# Designing a minibinder against BrxF

On BrxF, a P-loop-containing protein of the BREX-3 system, the binder covers a mostly helical surface. A stretch bearing tryptophan, arginine, leucines and histidine leads into a short loop, with another helical patch nearby.

Target sequence: MQEGWDVISQKVRHLPSHLHPLYVIAGAQGSGKTTLARRIANEGLGVYINLSWALARYLLHQGDLALFTIHHLLMCCEETLSSVPFVFDNIELLMTLKIQVIPFFQDFSRHHPAVVIWPGSVEDGVFQYSMPSRDDYYYFRDTVVMVTNLENKNGGNV

The 91-residue binder meets this surface with helices 1 and 2, and starts as: MKSSSSSSSSRKEEFKEKKRLLILALKVFFDMLEESDDDDDEEKEEIDIFFDELADFYRRLRALGGGGIEEDMDEEDREYFRRFRRLLEER

This is the structural model for those sequences.
């Protein structure tokens, strides 16, 4: 069952009070994830960050494919002081760089509440993206992280 | 006999790494461009800034390695690079 805007927005509003303030929103392509991420920001509940953009620009300025760390992401985010969660969209470049994405955001969330738009599937605590034969494949198991899956539009009103 | 061969090997690796970085950034750029809203002036300005950064990086990469940039690119990467080259010529 797909959670509606009222439930999702409540989860985002209360995220800073959580012990582990990381919230993952997943769904297939076309499920409305980016529209939702933008809405969270437009309603003042979060700060939208196109992560692949921010990272690509950062790497271009460094001139080097150095290991991207949580420190670099925190430095990028410090220029946007905020009391609301950051909403990270377009995170795929992290998989290409072989970053352990879920642990990375768990560590980040200890510094600032985070909403992460997941580009793959999350079922029974398993975070997956791409296929094992591809160089951007990701697999991770965690049952603690709060997740909302947006369903495909085969059920009508989505 | 000289033992300073590391500078030649290091420059080849530096060029290869920067080429990989350019392709990664181009993929991000074109994804943004294709998904952009023509009515969003802030987004259009951000895209223009990103393009200028890409163009500057490309010029520096050419200075480092000359005309070998397309060497060893697969077809997908080469297509992104050709699209970028066309945009550079338009400006």
């Amino acid at each position: 069952m797909q959670e509606g805007w009222d439930v999702i927005s409540q989860k985002v509003r209360h995220l800073p009070s959580h012990l582990h303030p990381l919230y993952v929103i997943a769904g297939a392509q076309g499920s409305g994830k980016t529209t939702l991420a933008r809405r969270i920001a437009n309603e003042g509940l979060g700060v939208y960050i196109n992560l692949s953009w921010a990272l690509a620009r950062y790497l271009l300025h460094q001139g080097d494919l150095a290991l991207f760390t949580i420190h670099h992401l925190l430095m990028c985010c410090e220029e946007t002081l905020s009391s609301v969660p950051f909403v990270f969209d377009n995170i795929e470049l992290l998989m290409t760089l072989k970053i352990q994405v879920i642990p990375f955001f768990q560590d980040f969330s200890r510094h600032h509440p985070a909403v992460v738009i997941w580009p793959g599937s999350v079922e029974d605590g398993v975070f997956q993206y791409s296929m094992p034969s591809r160089d951007d494949y990701y697999y991770f198991r965690d049952t603690v992280v709060m997740v909302t899956n947006l369903e495909n539009k085969n059920g009508g009103n989505v | 006999m000289k033992s300073s061969s590391s500078s030649s090997s290091s420059r080849k690796e530096e060029f290869k790494e920067k080429k990989r970085l350019l392709i990664l950034a181009l993929k991000v750029f074109f994804d943004m461009l294709e998904e952009s809203d023509d009515d969003d002036d802030e987004e259009k300005e951000e895209i223009d800034i990103f393009f200028d950064e890409l163009a500057d990086f490309y010029r520096r990469l050419r200075a480092l390695g000359g005309g070998g940039i397309e060497e060893d690119m697969d077809e997908e990467d080469r297509e992104y690079f050709r699209r970028f080259r066309r945009l550079l010529e338009e400006r």

All structures and binding effects here are computed by a model rather than measured. Each variant makes substitutions in the reference, the best binder so far, and they are carried forward only if it comes out ahead.

## The target's helical face and adjoining loop

What does p.Glu53Arg/p.Arg60Gln, in helix 2, do to the starting design?

Result: The variant comes out far behind in the prediction. In the reference, binder Glu53 forms a salt bridge with target Arg57 and a hydrogen bond to target His61, while binder Arg60 grazes target Leu60. The variant cannot be placed reliably on the target. Repulsion between the new arginine and target Arg57 is plausible, but this pair does not separate the two substitutions.

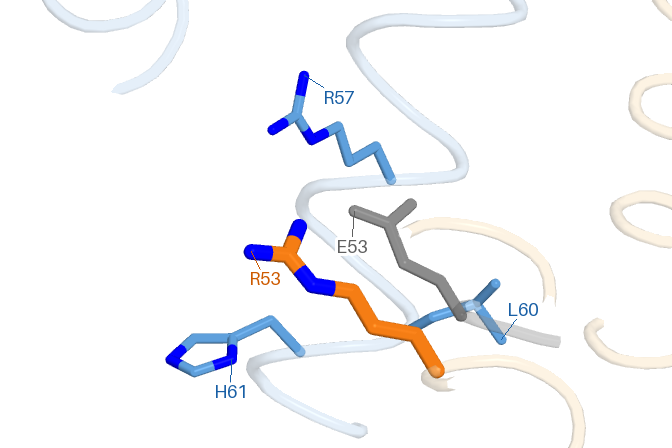
Binder p.Glu53Arg is shown with the old side chain gray, the new one orange, and target Arg57, Leu60 and His61 blue. Only one of the repeated predictions is pictured each time, with dashes for its possible hydrogen bonds; the text counts only contacts that most of the models share.

How does p.Leu24Ala in helix 1 fare?

Result: The predicted effect is strongly negative. Binder Leu24 rests against target Leu65 and Leu93, whereas alanine hardly reaches Leu93. Binder Arg20 also loses target Leu65. This hydrophobic patch probably needs more than a methyl group to cover it.

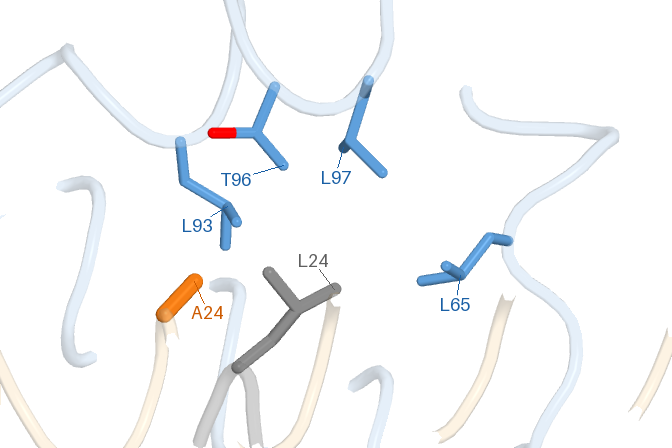
Binder p.Leu24Ala appears with target Leu65, Leu93, Thr96 and Leu97.

What follows from p.Lys18Leu, where helix 1 faces the target's loop?

Result: It falls far behind in the prediction. Binder Lys18 donates a hydrogen bond to the backbone of target Gly63, while leucine can only lie against that residue. A long, positively charged side chain may suit this exposed backbone better than a hydrophobic one.

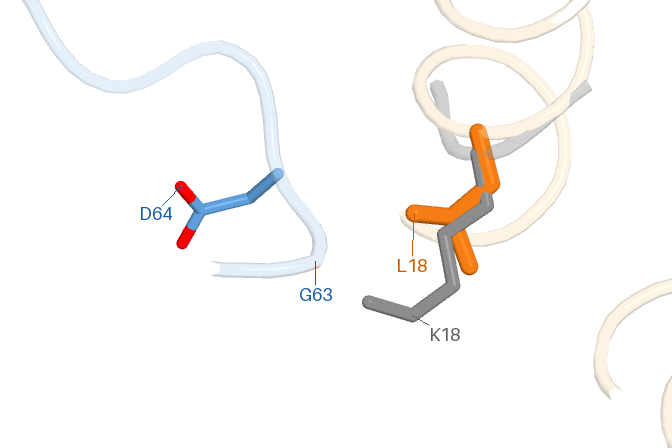
Binder p.Lys18Leu sits beside target Gly63 and Asp64.

Does adding a hydroxyl to helix 1 with p.Ala25Ser matter?

Result: The predicted effect is negative. Both side chains contact target Leu60, but binder Leu21 loses its contact with target Leu65. A likely cost is placing a polar group against a leucine side chain, which offers it no hydrogen bond.

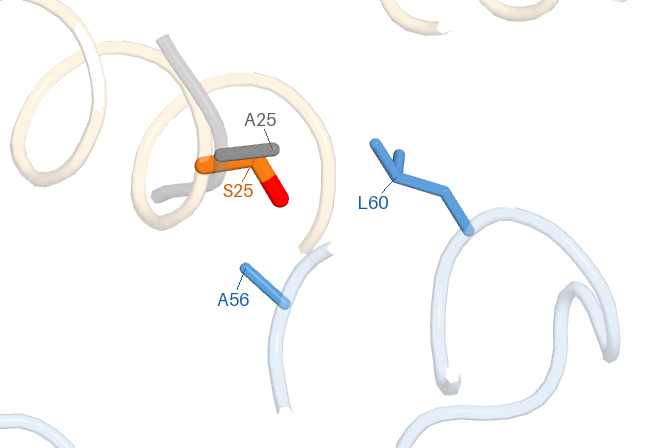
Binder p.Ala25Ser is drawn with target Ala56 and Leu60.

## Charged side chains around the rim

What happens with p.Glu53Asp/p.Gly68Gln, in helix 2 and a binder loop?

Result: The prediction is about level with the reference. Though shorter, binder Asp53 keeps the salt bridge to target Arg57 and the hydrogen bond to target His61. Binder position 68 has no stable target contact either way. Elsewhere, binder Arg60 gains a hydrogen bond to the backbone of target Leu60, and binder Glu46 leaves target Trp53.

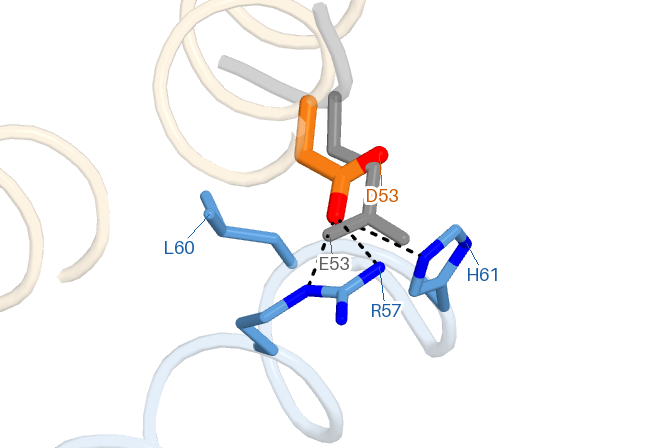
Binder p.Glu53Asp faces target Arg57, Leu60 and His61.

Where does p.Arg20Gln/p.Arg60Tyr, with one substitution in each interface helix, leave the design?

Result: There is little predicted change. Binder Arg20 leans on target Leu65, which glutamine only brushes, and binder Tyr60 loses the arginine's faint contact with target Leu60. Neither arginine seems essential.

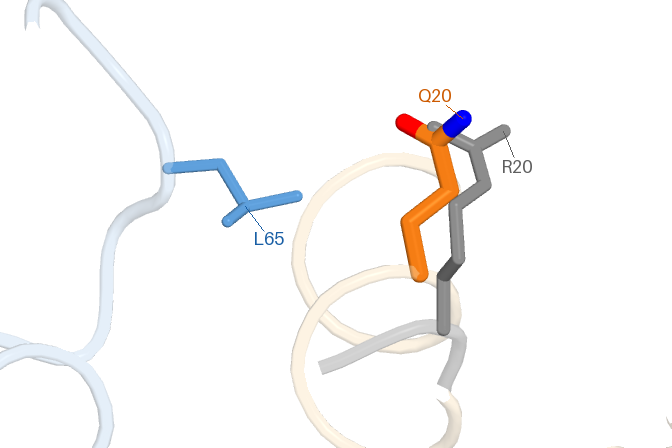
Binder p.Arg20Gln lies near target Leu65.

And p.Arg60Gln on its own?

Result: The predicted effect is neutral. Only the glancing contact between helix 2 and target Leu60 at this position disappears. That points to the charge reversal at binder position 53 as the likely cause of the first variant's large loss.

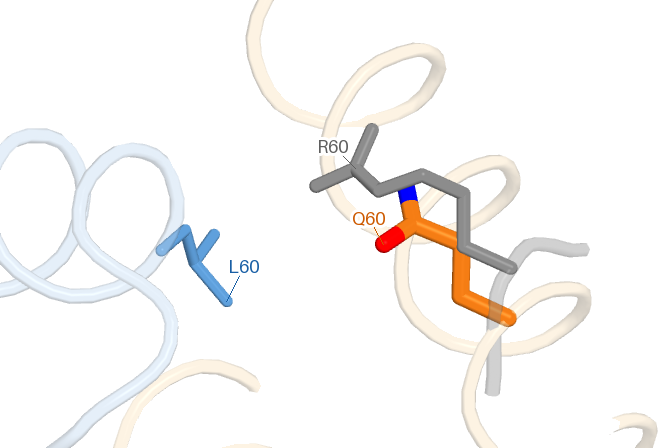
Binder p.Arg60Gln is shown with target Leu60.

What does reversing a charge in helix 2 with p.Glu46Lys do?

Result: The variant comes out ahead in the prediction and becomes the reference, so Lys46 is carried forward. Glutamate and lysine both lie against target Trp53, and the contacts alone do not explain the gain. Lysine may interact better with the aromatic ring, or ease repulsion within this acidic stretch of the binder.

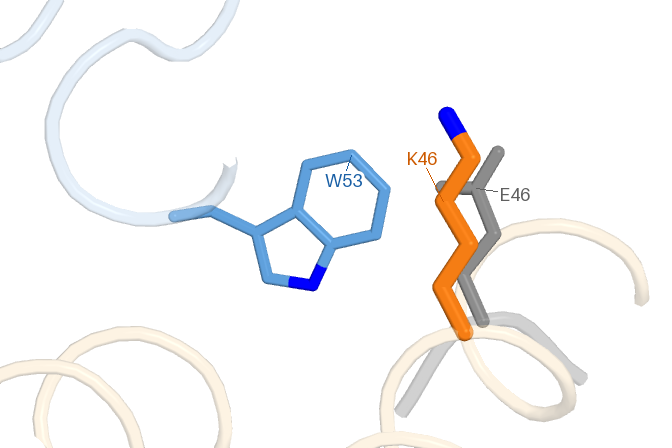
Binder p.Glu46Lys sits next to target Trp53.

## The central packing surface

How does p.Phe50Arg in helix 2 compare with the new reference?

Result: It comes out far behind in the prediction. In this reference, binder Phe50 spans target Trp53, Ala56, Arg57 and Leu60. With arginine, no dependable arrangement of the complex emerges. Presumably a positive charge is unwelcome on a largely nonpolar surface next to target Arg57.

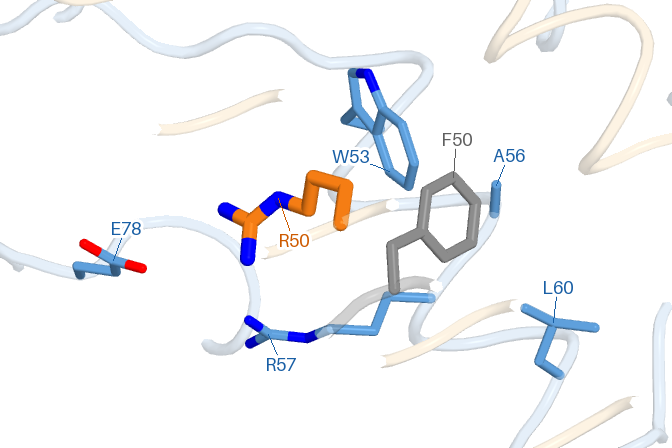
Binder p.Phe50Arg appears with target Trp53, Ala56, Arg57, Leu60 and Glu78.

What is the effect of p.Val28Thr in helix 1?

Result: The predicted effect is large and negative. Binder Val28 fits against target Ser52, Trp53 and Ala56, and threonine loses Ala56. Binder Leu24 also trades target Leu65 for Thr96. Since threonine has nearly the shape of valine, its polarity is the likely problem.

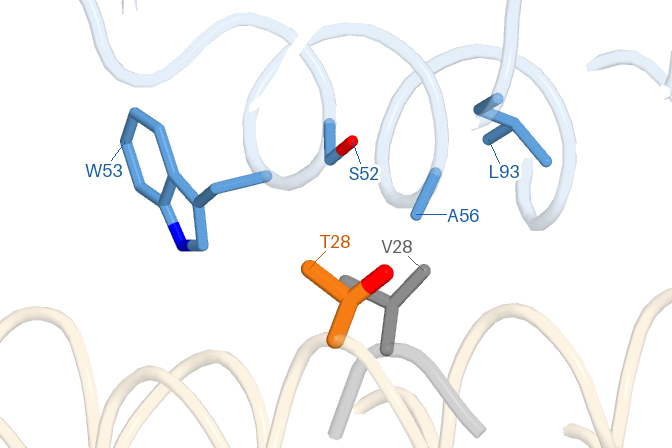
Binder p.Val28Thr is drawn among target Ser52, Trp53, Ala56 and Leu93.

What comes of p.Ala25Phe/p.Phe57Leu, which adds a ring to helix 1 and removes one from helix 2?

Result: The pair lands far behind in the prediction. Binder Phe25 reaches target Ala56 and Leu59 as well as Leu60, and binder position 57 still touches target Leu60. However, the binder shifts: its Leu21 loses target Leu60 and Gly63, and its Arg20 loses target Leu65. The new ring may act as a wedge, although neither substitution is tested alone.

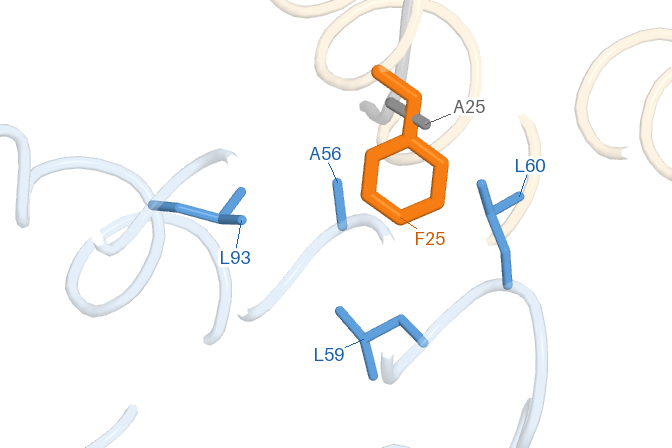
Binder p.Ala25Phe faces target Ala56, Leu59, Leu60 and Leu93.

How does helix 1 respond to p.Glu17Gln/p.Leu24Ile?

Result: The prediction hardly moves. Binder position 17 skims target Leu65 before and after. Binder Ile24 keeps target Leu93 but loses Leu65, and binder Arg20 gains a hydrogen bond to the backbone of target Thr96. Set beside the alanine variant, this suggests that hydrophobic bulk matters more than exact shape at binder position 24.

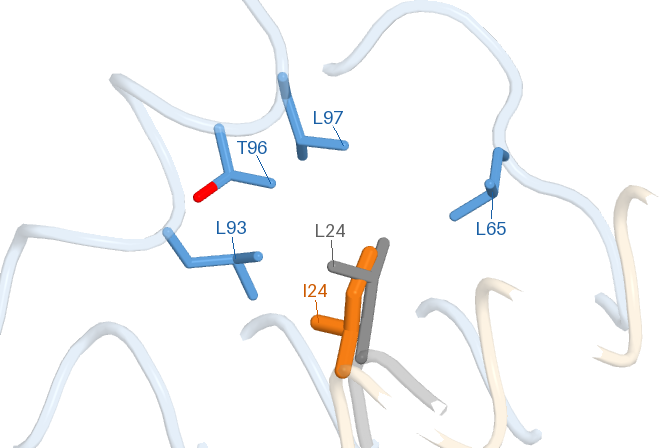
Binder p.Leu24Ile is shown with target Leu65, Leu93, Thr96 and Leu97.

What about p.Phe50Leu/p.Glu53Asp, on neighbouring turns of helix 2?

Result: The predicted effect is positive, and both substitutions join Lys46 in the reference. Of the phenylalanine's partners, binder Leu50 keeps only target Trp53. Binder Asp53 retains the bonds to target Arg57 and His61 and now touches target Leu60.

Target Trp53 also gains packing from binder Ile49 and a hydrogen bond with the backbone of binder Lys46, while binder Arg20 bonds to the backbone of target Thr96. Binder Leu24 loses target Leu65. Smaller side chains may let helix 2 settle more snugly. Asp53 appeared earlier in a neutral pair, but neither substitution is isolated, so the gain belongs to the combination.

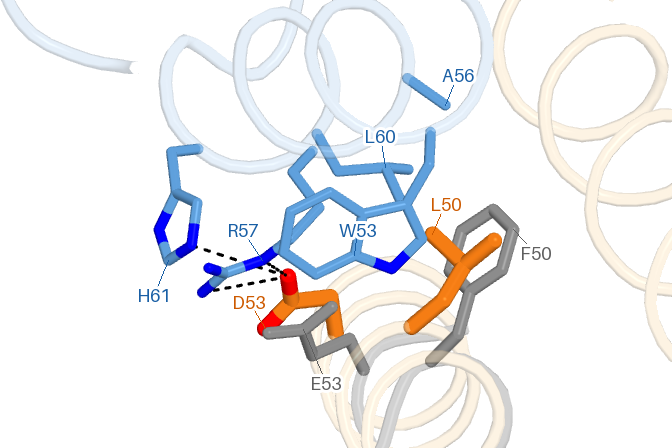
Binder p.Phe50Leu/p.Glu53Asp appears with target Trp53, Ala56, Arg57, Leu60 and His61.

How does p.Leu54Trp, also in helix 2, turn out?

Result: It finishes far behind in the prediction. Binder Leu54 sits against target Leu60, whereas tryptophan meets target Ala56 instead, and binder Leu21 loses target Asp64. The large ring probably cannot fit the space that leucine occupies.

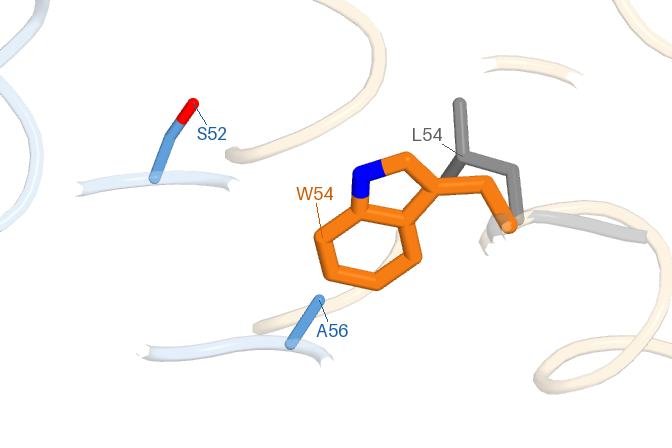
Binder p.Leu54Trp is shown near target Ser52 and Ala56, with the old binder overlaid on the new pose.

## Along helix 1 and its neighbours

What does p.Lys18Arg/p.Leu21Val do opposite the target's loop?

Result: The variant roughly ties with the reference in the prediction. Binder Arg18 lacks the lysine's hydrogen bond and only grazes target Gly63. Binder Val21 loses target Gly63 but keeps Leu59, Leu60, Asp64 and Leu65. Binder Glu17 picks up target Asp64, binder Arg20 loses its bond to target Thr96, and binder Asp53 loses target Leu60 and His61. These hydrogen bonds appear dispensable here, perhaps because the charges and most of the packing remain.

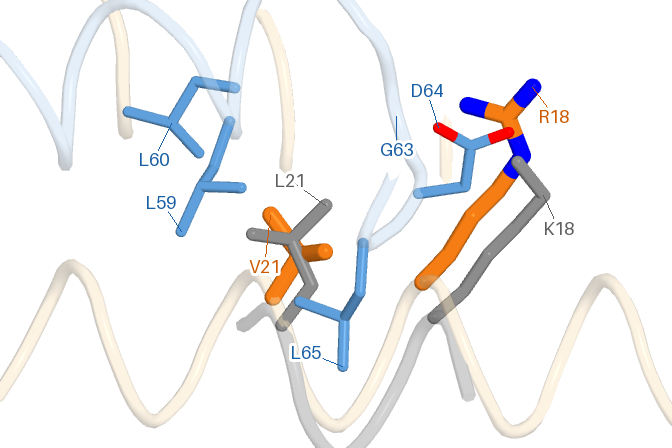
Binder p.Lys18Arg/p.Leu21Val lies beside target Leu59, Leu60, Gly63, Asp64 and Leu65.

How does p.Val28Leu/p.Ile49Thr, spanning helices 1 and 2, compare?

Result: The predicted effect is strongly negative. Although larger, binder Leu28 scarcely meets target Ser52 and Ala56, where valine fits closely. Binder Thr49 keeps target Arg57 but loses Trp53. Binder Arg20 and Leu21 also lose target Leu65 and Asp64, respectively. Poor fit at the first site, lost hydrophobic contact at the second, or both could be responsible.

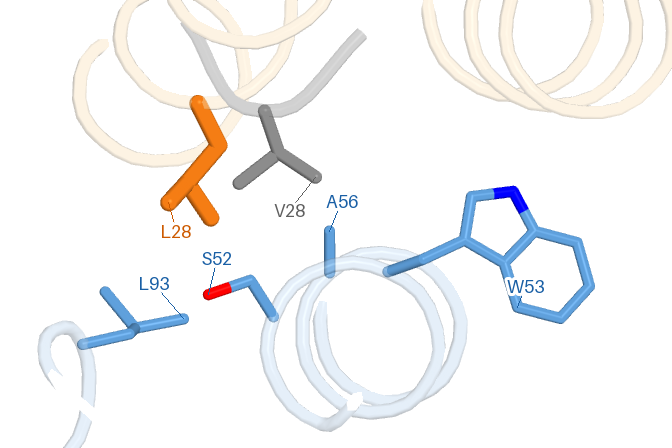
Binder p.Val28Leu is drawn with target Ser52, Trp53, Ala56 and Leu93.

What happens when p.Leu21Trp puts a large ring on helix 1?

Result: The prediction is essentially unchanged, and the reference stays. Binder Trp21 keeps target Leu59, Gly63 and Leu65, gives up Leu60 and Asp64, and reaches Leu97. It forms a hydrogen bond to the backbone of target Gly63 as binder Lys18 loses its own, and binder Glu17 and Arg20 leave target Leu65. The gains and losses seem to cancel.

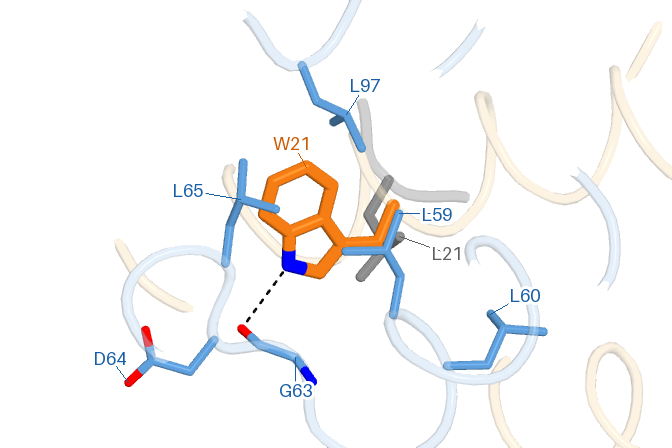
Binder p.Leu21Trp sits among target Leu59, Leu60, Gly63, Asp64, Leu65 and Leu97.

## The whole interface

The best design carries p.Glu46Lys/p.Phe50Leu/p.Glu53Asp. It comes out far ahead of the start in the prediction, with a confidently modelled interface.

Final sequence: MKSSSSSSSSRKEEFKEKKRLLILALKVFFDMLEESDDDDDEEKEKIDILFDDLADFYRRLRALGGGGIEEDMDEEDREYFRRFRRLLEER

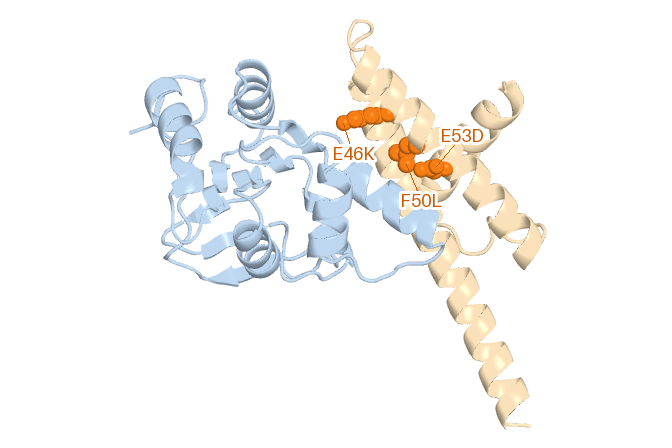
The final complex shows the target in pale blue and the binder in pale orange, with side chains that differ from the start as orange spheres.

The predictions favor a closely fitted hydrophobic centre. Binder Ala25, Leu54 and Phe57 surround target Leu60, and binder Val28 meets target Ser52 and Ala56. Binder position 24 needs a side chain like leucine or isoleucine against target Leu93. Binder position 21, facing the target's loop, accepts a wider range of hydrophobic sizes.

Around target Trp53, the favored binder residues are Lys46 and the nonpolar Met32, Ile49 and Leu50. An acid at binder position 53 complements target Arg57, with Asp53 plus Leu50 the best combination tried. Binder position 18 suits lysine or, apparently, arginine, while positions 17, 20, 60 and 68 tolerate the changes tested.

The predictions argue against giving the binder a hydroxyl at 25 or 28, arginine at 50 and probably 53, alanine at 24, leucine at 18 or tryptophan at 54. Extra bulk at 25 or 28 also looks unfavorable, though that evidence comes only from paired substitutions.